The target is a MoaD/ThiS family protein from Thermoprotei.

Target sequence: MRVCIKFLGNLAELLGSEVCLELSRCSSIAEVMWSLIKEKNVPVVPEHLIFLSGGKSVSPEDSICRFNELYVIRTLQGG

Starting nanobody, numbered sequentially along the chain: QVQLVESGGGSVQAGGSLRLSCAASGSISGIDTMGWYRQAPGKQRELVAAIAPNDILIYADFVKGRFTISRDNAKNTVYLQMNSLKPEDTAVYYCKATRSRDPYDPLVIPYWGQGTQVTVSS

Modelled complex:
Amino acid sequence: MRVCIKFLGNLAELLGSEVCLELSRCSSIAEVMWSLIKEKNVPVVPEHLIFLSGGKSVSPEDSICRFNELYVIRTLQGG
Amino acid sequence: QVQLVESGGGSVQAGGSLRLSCAASGSISGIDTMGWYRQAPGKQRELVAAIAPNDILIYADFVKGRFTISRDNAKNTVYLQMNSLKPEDTAVYYCKATRSRDPYDPLVIPYWGQGTQVTVSS
């Protein structure tokens, strides 16, 4: 399954402006984001991110395969 | 420490196949991701395929179904089966393993193999 993720703002500098992956199964947005964050070895956690598709917020617990496009922005929510 | 030993590289004609192996040894408890990266001359090292936690298999978009990553847990070995090879696949292929310091720390400790050359002639 092919998924493409677009990172906006300063996330693009950390993770790349767009990342396309082939996945073995339809994992949650959060699981895929954890894998990508650790692959890039950057100090980002999914709890600090907002996920958008079709102009609306989507849950990180949703299957990533439900979305033709996924945009990601970083919040200022701290601990 | 973790040691990674790659094997299986070599030269092959376009359309051919190679199978890479990466055996892990040493302090392998706590390794959560193993995978393959490649670096062609003049290019940055890039992800090819990985086995992430919960057995999620991840492939770079350029793989397009030609490569398959797998592992043998009994041998602590990860394989990359590369089919339908193209000259663009010519690179040094590196095995990578990562250890998380804890489950919620995004930063990891990476371990790299020495690399194995794959050359695909047209």
């Amino acid at each position: 399954m092919r998924v493409c993720i677009k990172f906006l703002g300063n996330l693009a500098e950390l993770l790349g402006s767009e990342v396309c992956l082939e996945l073995s199964r339809c994992s949650s947005i959060a699981e895929v984001m954890w894998s990508l964050i650790k692959e890039k070895n950057v100090p980002v956690v999914p709890e600090h991110l907002i996920f958008l598709s079709g102009g609306k917020s989507v849950s990180p617990e949703d299957s990533i395969c439900r979305f033709n496009e996924l945009y990601v922005i970083r919040t200022l929510q701290g601990g | 420490q973790v040691q990674l030993v790659e094997s299986g590289g070599g030269s092959v004609q376009a359309g051919g196949s190679l199978r890479l192996s990466c055996a892990a040894s040493g302090s392998i408890s706590g390794i959560d991701t193993m995978g393959w990266y490649r670096q062609a001359p003049g290019k940055q090292r890039e992800l090819v395929a990985a086995i992430a936690p919960n057995d999620i298999l991840i492939y770079a978009d350029f793989v397009k179904g030609r490569f398959t990553i797998s592992r043998d847990n009994a041998k602590n070995t990860v394989y990359l089966q590369m089919n339908s090879l193209k000259p663009e696949d010519t690179a040094v292929y590196y095995c990578k393993a990562t250890r998380s310091r804890d489950p919620y720390d995004p930063l990891v400790i990476p371990y790299w193999g020495q690399g194995t050359q794959v050359t695909v002639s047209s």

All structures and binding effects here are computed rather than measured, and they may be mistaken.

## Asp32Lys

Does Asp32Lys, in the binder's CDR1, sacrifice predicted binding strength?

Result: Yes, a great deal of it.

Asp32 forms a salt bridge with Lys38 on the target's helix. With lysine there, the model finds no reliable binding arrangement, probably because attraction has become repulsion between positive charges. The starting design remains the template, the best design so far.

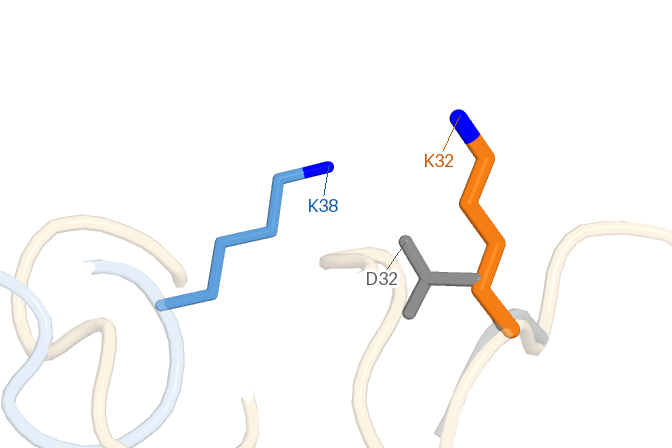
Asp32Lys overlaid on the template's pose near target Lys38, with the old side chain gray, the new one orange and the target's residues blue. Only one of the repeated predictions is pictured each time, with dashes for its possible hydrogen bonds; a bond that most other predictions lack is treated as absent in the text.

## Thr33Asn

Does Thr33Asn, next door in CDR1, bring about stronger binding than the template's?

Result: Yes, stronger binding is predicted.

Thr33 has no lasting contact, whereas asparagine's longer-reaching amide hydrogen-bonds to target Glu39 and the backbone of Ser35. Binder Ile56 also settles against Ser35, and binder Lys96 gains a salt bridge with Glu39. These gains apparently outweigh CDR2's lost hydrogen bonds to target Ser24 and Arg25. This variant becomes the template.

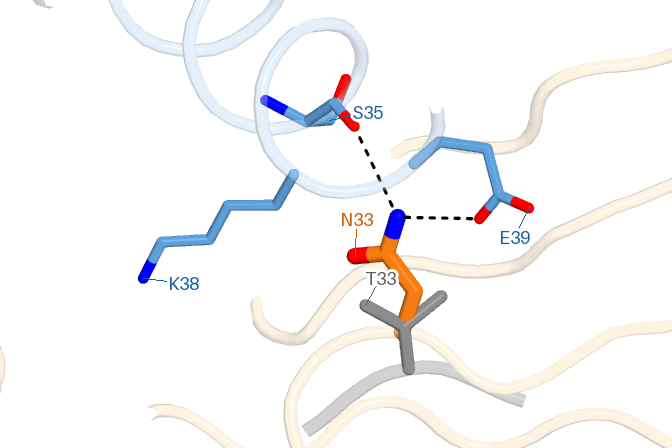
Thr33Asn beside target Ser35, Lys38 and Glu39.

## Asn33Leu

At the same position, would you estimate that Asn33Leu strengthens, weakens or preserves binding?

Result: It weakens it greatly, by this estimate.

Leucine is close to asparagine in size, but its side chain cannot hydrogen-bond to target Ser35 or Glu39, and no dependable complex emerges. The site seems to need polar groups as well as reach. Asn33 stays.

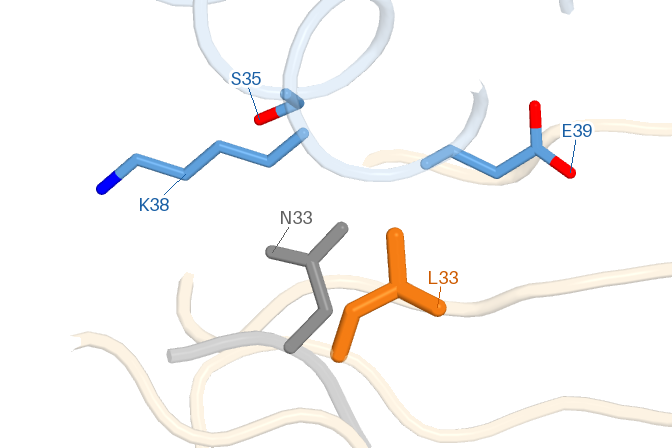
Asn33Leu beside target Ser35, Lys38 and Glu39.

## Ser100Gln

Is binding preserved with Ser100Gln in CDR3?

Result: No, predicted binding is reduced.

Serine hydrogen-bonds to target Lys38, while glutamine only grazes it, perhaps being too long to place its polar tip. Binder Asn54 recovers its backbone hydrogen bond to target Arg25, but the template keeps its lead.

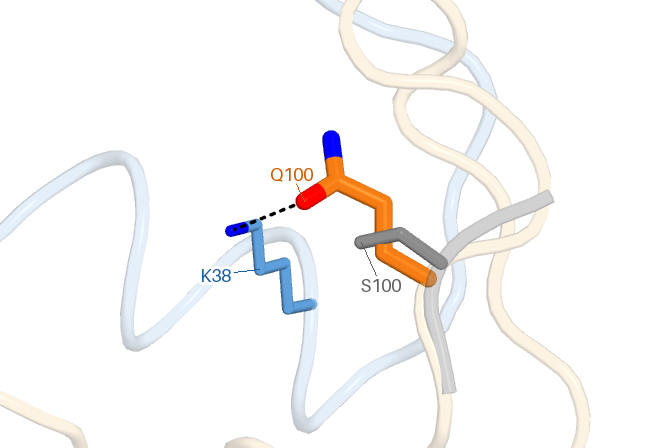
Ser100Gln beside target Lys38.

## Pro106Asp and Leu107Pro

Is a variant with Pro106Asp and Leu107Pro, both in CDR3, expected to keep, gain or lose binding?

Result: It is likely to lose binding.

Pro106 rests against target Trp34, Pro43, Val44 and Val45, and Leu107 against Asn41, Val42 and Pro43. Neither replacement holds a contact, and binder Val108 loses its backbone hydrogen bond to target Asn41. Aspartate may suit this largely nonpolar patch poorly, or the relocated proline may reshape the loop. Neither is kept.

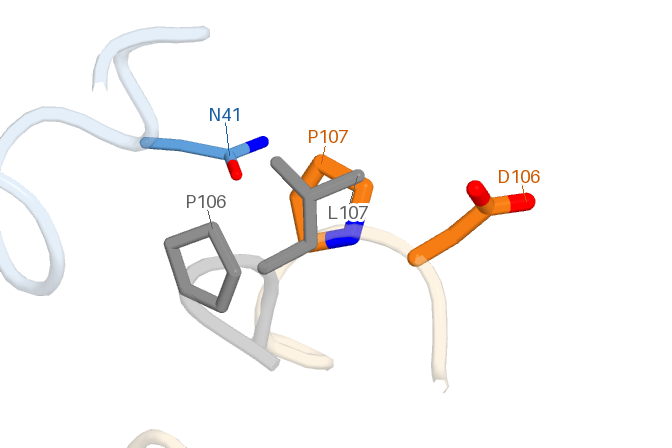
Pro106Asp and Leu107Pro near target Asn41, with the old binder overlaid on the new pose.

## Ile56Glu

Does Ile56Glu, in CDR2, sacrifice predicted binding strength?

Result: Yes, severely.

Ile56 nestles among target Leu23, Ser27, Glu31, Val32 and Ser35, where strand, loop and helix meet. Glutamate would bring a charge into partly greasy surroundings and close to Glu31, which may explain why the variant cannot be placed with confidence. Ile56 stays.

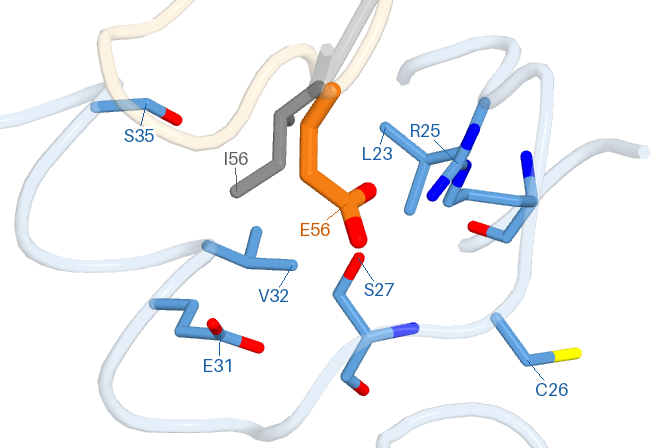
Ile56Glu overlaid on the template's pose among target Leu23, Ser27, Glu31, Val32 and Ser35.

## Asn33Lys and Pro106Ile

Do Asn33Lys in CDR1 and Pro106Ile in CDR3 bring about stronger binding than the template's?

Result: No, modelled binding weakens sharply.

No trustworthy complex is found. Lysine might seem a good partner for target Glu39, but it may be too long to reproduce asparagine's bonds there and to Ser35. Isoleucine stays nonpolar against the target's Trp34 patch but gives up proline's rigidity. Either could be responsible, and both are dropped.

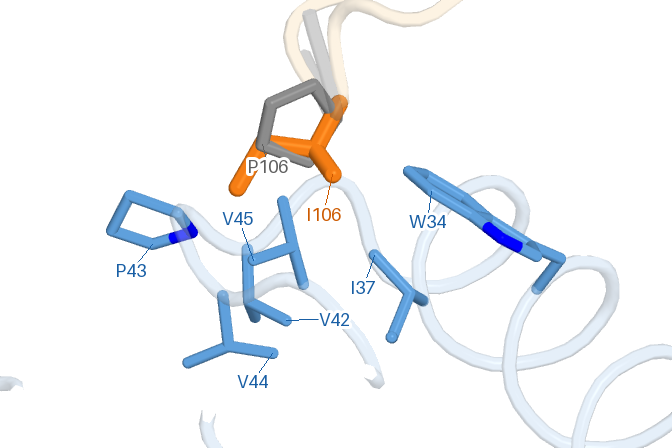
Pro106Ile overlaid on the template's pose near target Trp34, Pro43, Val44 and Val45.

## Leu57Tyr and Ile58Ser

What is your estimate for Leu57Tyr with Ile58Ser in CDR2: stronger, weaker or unchanged binding?

Result: Much weaker, by this estimate.

Leu57 only brushes target Glu22, while Ile58 lies against Leu21 on the same strand. The variant has no convincing bound position. Small, polar serine plausibly forfeits that hydrophobic contact, although the bulky tyrosine could also contribute. The template stands.

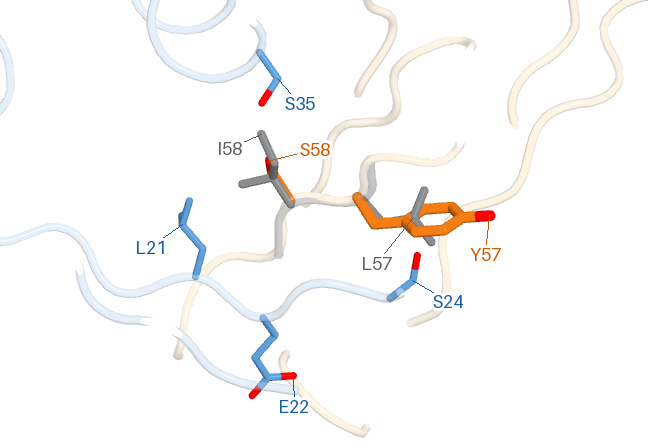
Leu57Tyr and Ile58Ser overlaid on the template's pose near target Leu21, Glu22, Ser24 and Ser35.

## Val108Trp

Is binding preserved with Val108Trp in CDR3?

Result: No, it is predicted to fall steeply.

Valine fits against target Lys38 and Asn41, with a backbone hydrogen bond to the latter. Tryptophan keeps only the Lys38 contact. Binder Ser100 also loses its bond to Lys38, and Pro106 and Leu107 come away from target Val44 and Asn41, respectively. The large ring seems to dislodge the loop, so Val108 stays.

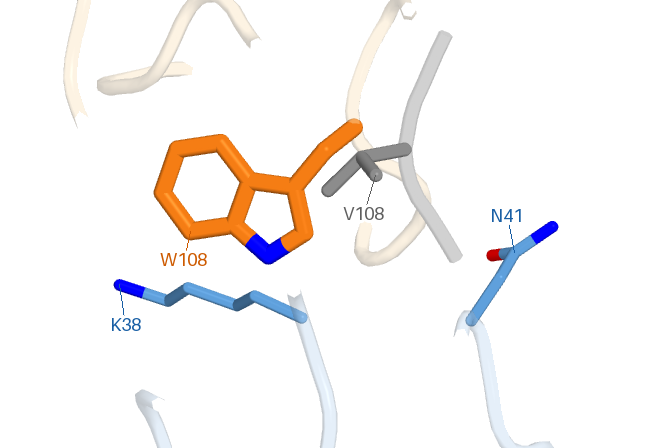
Val108Trp beside target Lys38 and Asn41.

## Asn54Tyr

Should we expect Asn54Tyr, in CDR2, to keep, gain or lose binding?

Result: It is likely to gain binding.

Asparagine's hydrogen bond to target Glu31 gives way to tyrosine packing against that residue, and the ring's broad surface may be worth more. CDR3 shifts too: Asp102 gains a backbone hydrogen bond to target Lys38 and Tyr104 meets target Trp34, while Leu107 largely leaves the target's loop. This variant becomes the template.

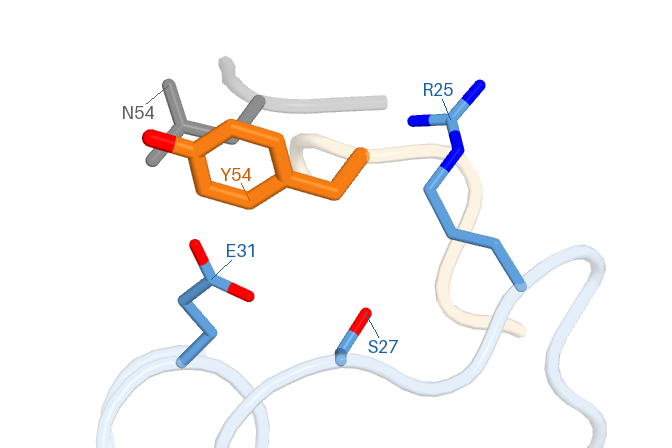
Asn54Tyr beside target Arg25, Ser27 and Glu31.

## Asp105Pro

Does Asp105Pro, in CDR3, sacrifice predicted binding strength?

Result: Yes, strength is sacrificed in the model.

Asp105 makes a backbone hydrogen bond to target Lys38, whereas proline merely skims Val45. Binder Ser100 and Asp102 also lose their bonds to Lys38, and Tyr104 takes over from Pro106 against Val45. Proline's constrained backbone probably bends the loop out of its bonding shape. Asp105 stays.

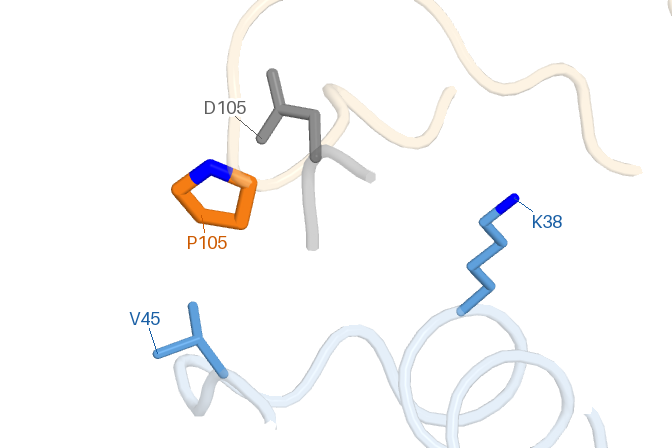
Asp105Pro near target Lys38 and Val45.

## Asp55Pro

Does Asp55Pro, in CDR2, bring about stronger binding than the template's?

Result: No, predicted binding is far weaker.

Asp55 hardly meets target Glu22 and Ser24, and the proline variant actually adds a backbone hydrogen bond to Ser24. However, binder Ala52 leaves target Ser35, Asp102 loses its bond to Lys38, and Val108 stops packing against Asn41. Stiffening this turn may shift the whole binder, so the replacement is discarded.

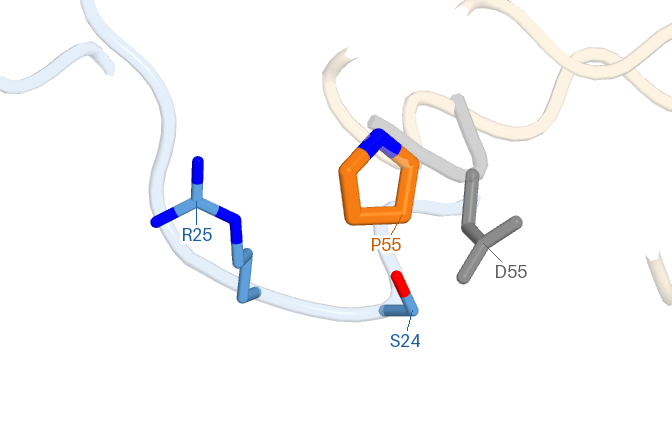
Asp55Pro beside target Ser24 and Arg25.

## Tyr104Leu and Leu107Thr

Would you estimate that Tyr104Leu with Leu107Thr, both in CDR3, strengthens, weakens or preserves binding?

Result: The pair weakens it greatly, by this estimate.

Tyr104 lies against target Trp34, while Leu107 has only a glancing contact with Asn41. The model cannot settle on a complex for the variant. Losing the aromatic pairing is a possible cause, but this variant alone cannot apportion the effect. Neither replacement is kept.

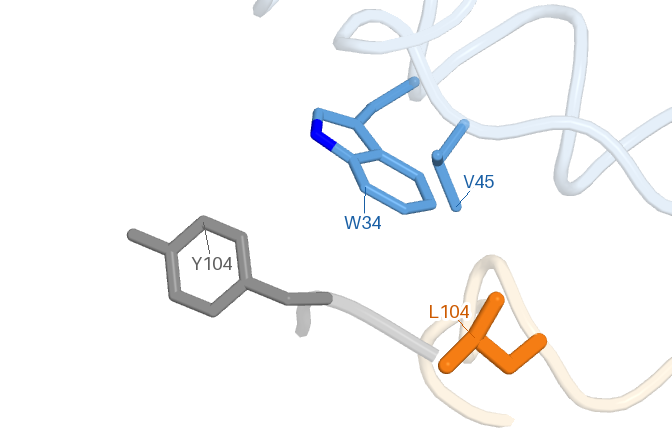
Tyr104Leu overlaid on the template's pose near target Trp34 and Val45.

## Leu107Thr

Is binding preserved with Leu107Thr alone?

Result: No, predicted binding is reduced.

Threonine, like leucine, scarcely reaches target Asn41, and binder Asp32 stops packing against target Lys38. The local contacts do not explain the decline. It is milder than in the previous variant, suggesting that Tyr104Leu adds a cost there. Leu107 stays.

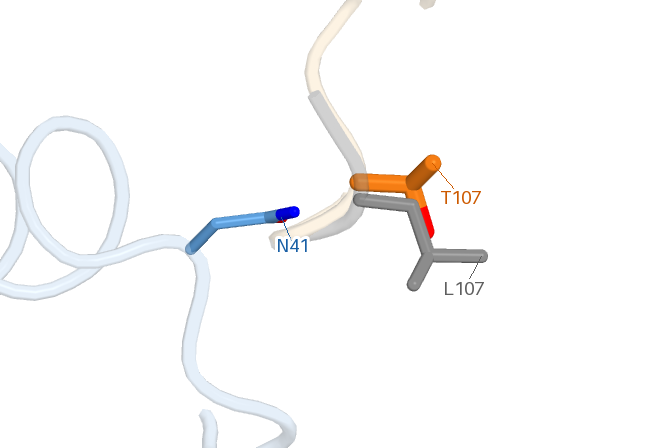
Leu107Thr beside target Asn41.

## Asp102Gly and Pro103Lys

Is a variant with Asp102Gly and Pro103Lys in CDR3 expected to keep, gain or lose binding?

Result: It is likely to lose binding.

Asp102 has a backbone hydrogen bond to target Lys38, and Pro103 lightly touches Trp34 and Lys38. Neither new residue stays in contact, and binder Ile56 slips off target Glu31. The pair may loosen the loop and make it too positive beside Lys38. The template is unchanged.

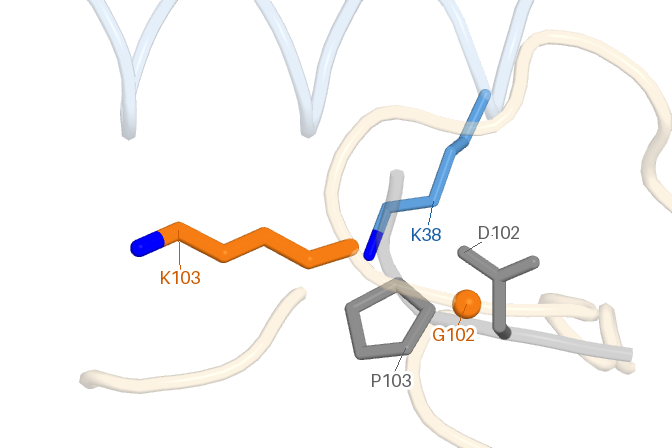
Asp102Gly and Pro103Lys near target Lys38.

## Ile56Thr and Val108Leu

Do Ile56Thr in CDR2 and Val108Leu in CDR3 sacrifice predicted binding strength?

Result: Yes, heavily.

Ile56 now sits among target Leu21, Leu23, Glu31, Val32 and Ser35, and Val108 against Lys38 and Asn41. No credible complex is obtained with the replacements. Threonine adds polarity and leucine adds bulk, echoing the earlier losses at these positions, though their effects cannot be separated. Both are dropped.

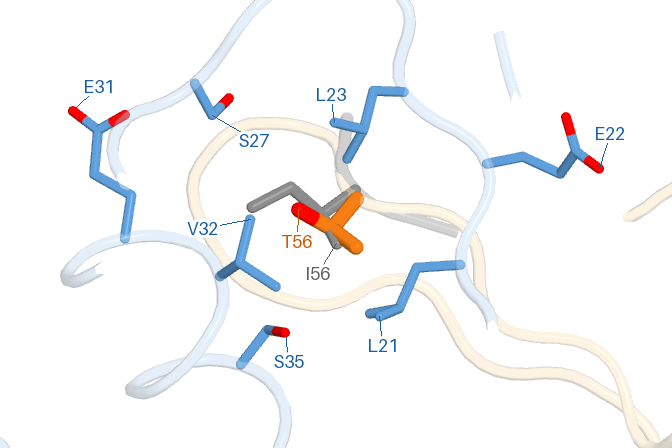
Ile56Thr overlaid on the template's pose among target Leu21, Leu23, Glu31, Val32 and Ser35.

## Leu57Lys and Pro106Trp

Do Leu57Lys in CDR2 and Pro106Trp in CDR3 bring about stronger binding than the template's?

Result: Yes, stronger binding is predicted.

In this template Leu57 packs against target Glu22 and shares a backbone hydrogen bond with it. Lysine keeps only the bond, and its charge may suit that acidic neighbor, though no salt bridge appears. Tryptophan trades proline's contacts with target Trp34, Val44 and Val45 for Asn41, Val42 and Pro43, covering the stretch Leu107 once held.

Binder Asp55 now packs against and hydrogen-bonds to target Ser24, while Asp102 loses its bond to target Lys38 and Tyr104 leaves Trp34. The credit belongs to the pair, and both enter the template.

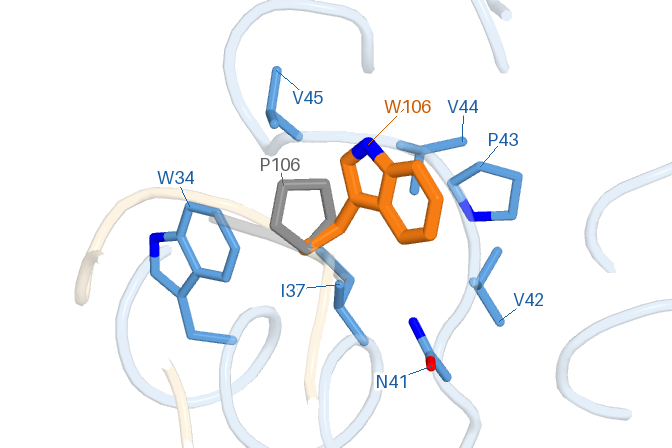
Pro106Trp near target Trp34, Asn41, Val42, Pro43, Val44 and Val45.

## Ala50Arg and Asp105Ile

What is your estimate for Ala50Arg in CDR2 with Asp105Ile in CDR3: stronger, weaker or unchanged binding?

Result: Far weaker, by this estimate.

Ala50 sits against target Glu39, while Asp105 only grazes Trp34 and Lys38. The variant yields no reliable complex. Despite its complementary charge, arginine may not fit where a methyl group already touches the target, and isoleucine may also disturb CDR3. Neither is kept.

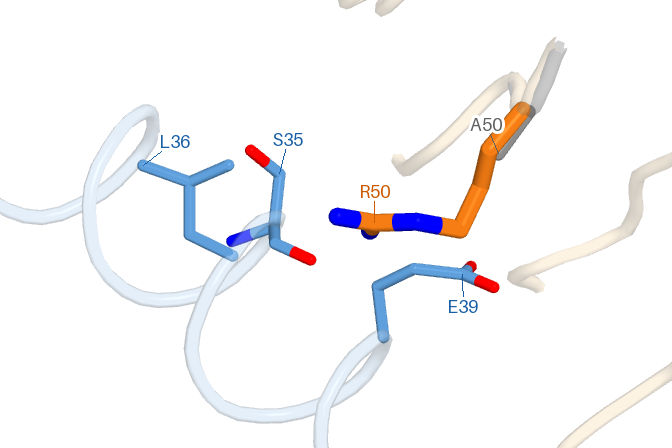
Ala50Arg overlaid on the template's pose near target Ser35, Leu36 and Glu39.

## What this target wants

The best design carries Thr33Asn, Asn54Tyr, Leu57Lys and Pro106Trp. Its interface is modelled with confidence, and it is predicted to bind far better than the starting nanobody.

Final sequence: QVQLVESGGGSVQAGGSLRLSCAASGSISGIDNMGWYRQAPGKQRELVAAIAPYDIKIYADFVKGRFTISRDNAKNTVYLQMNSLKPEDTAVYYCKATRSRDPYDWLVIPYWGQGTQVTVSS

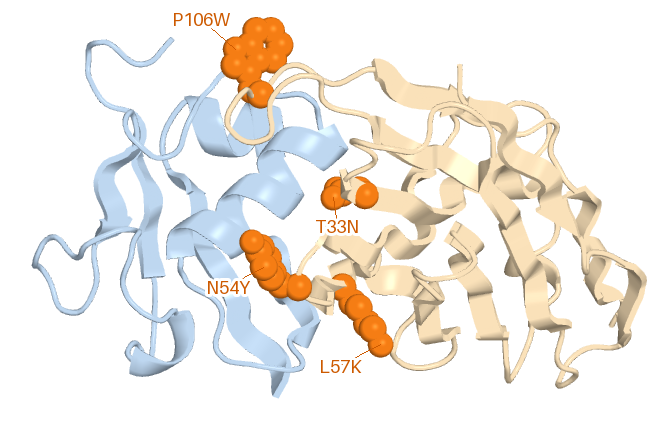
The final complex, with the target pale blue, the binder pale orange and the side chains that differ from the start as orange spheres.

Along the target's helix, the predictions favor well-placed polar partners. Target Lys38 is met by an acid at binder position 32 and a short hydroxyl side chain at 100. Target Glu39 is held by binder Asn33, Tyr37 and Lys96, with Asn33 also reaching the backbone of Ser35.

Around this polar center, they favor hydrophobic residues at binder positions 56 and 58, against the target's strand and helix, and an aromatic ring at 54, against target Arg25 and Glu31. Lys57, with its backbone bond to target Glu22, and Trp106, on the target's Asn41 to Pro43 loop, are favored as a pair.

The predictions argue against a positive charge at binder position 32, leucine at 33, a charged side chain at 56, great bulk at 108 and proline at 55 or 105. Paired replacements also cast doubt on polar residues at 56 and 58 and long ones at 33 and 50. Even a residue with little contact, such as Leu107, can be costly to replace in these models.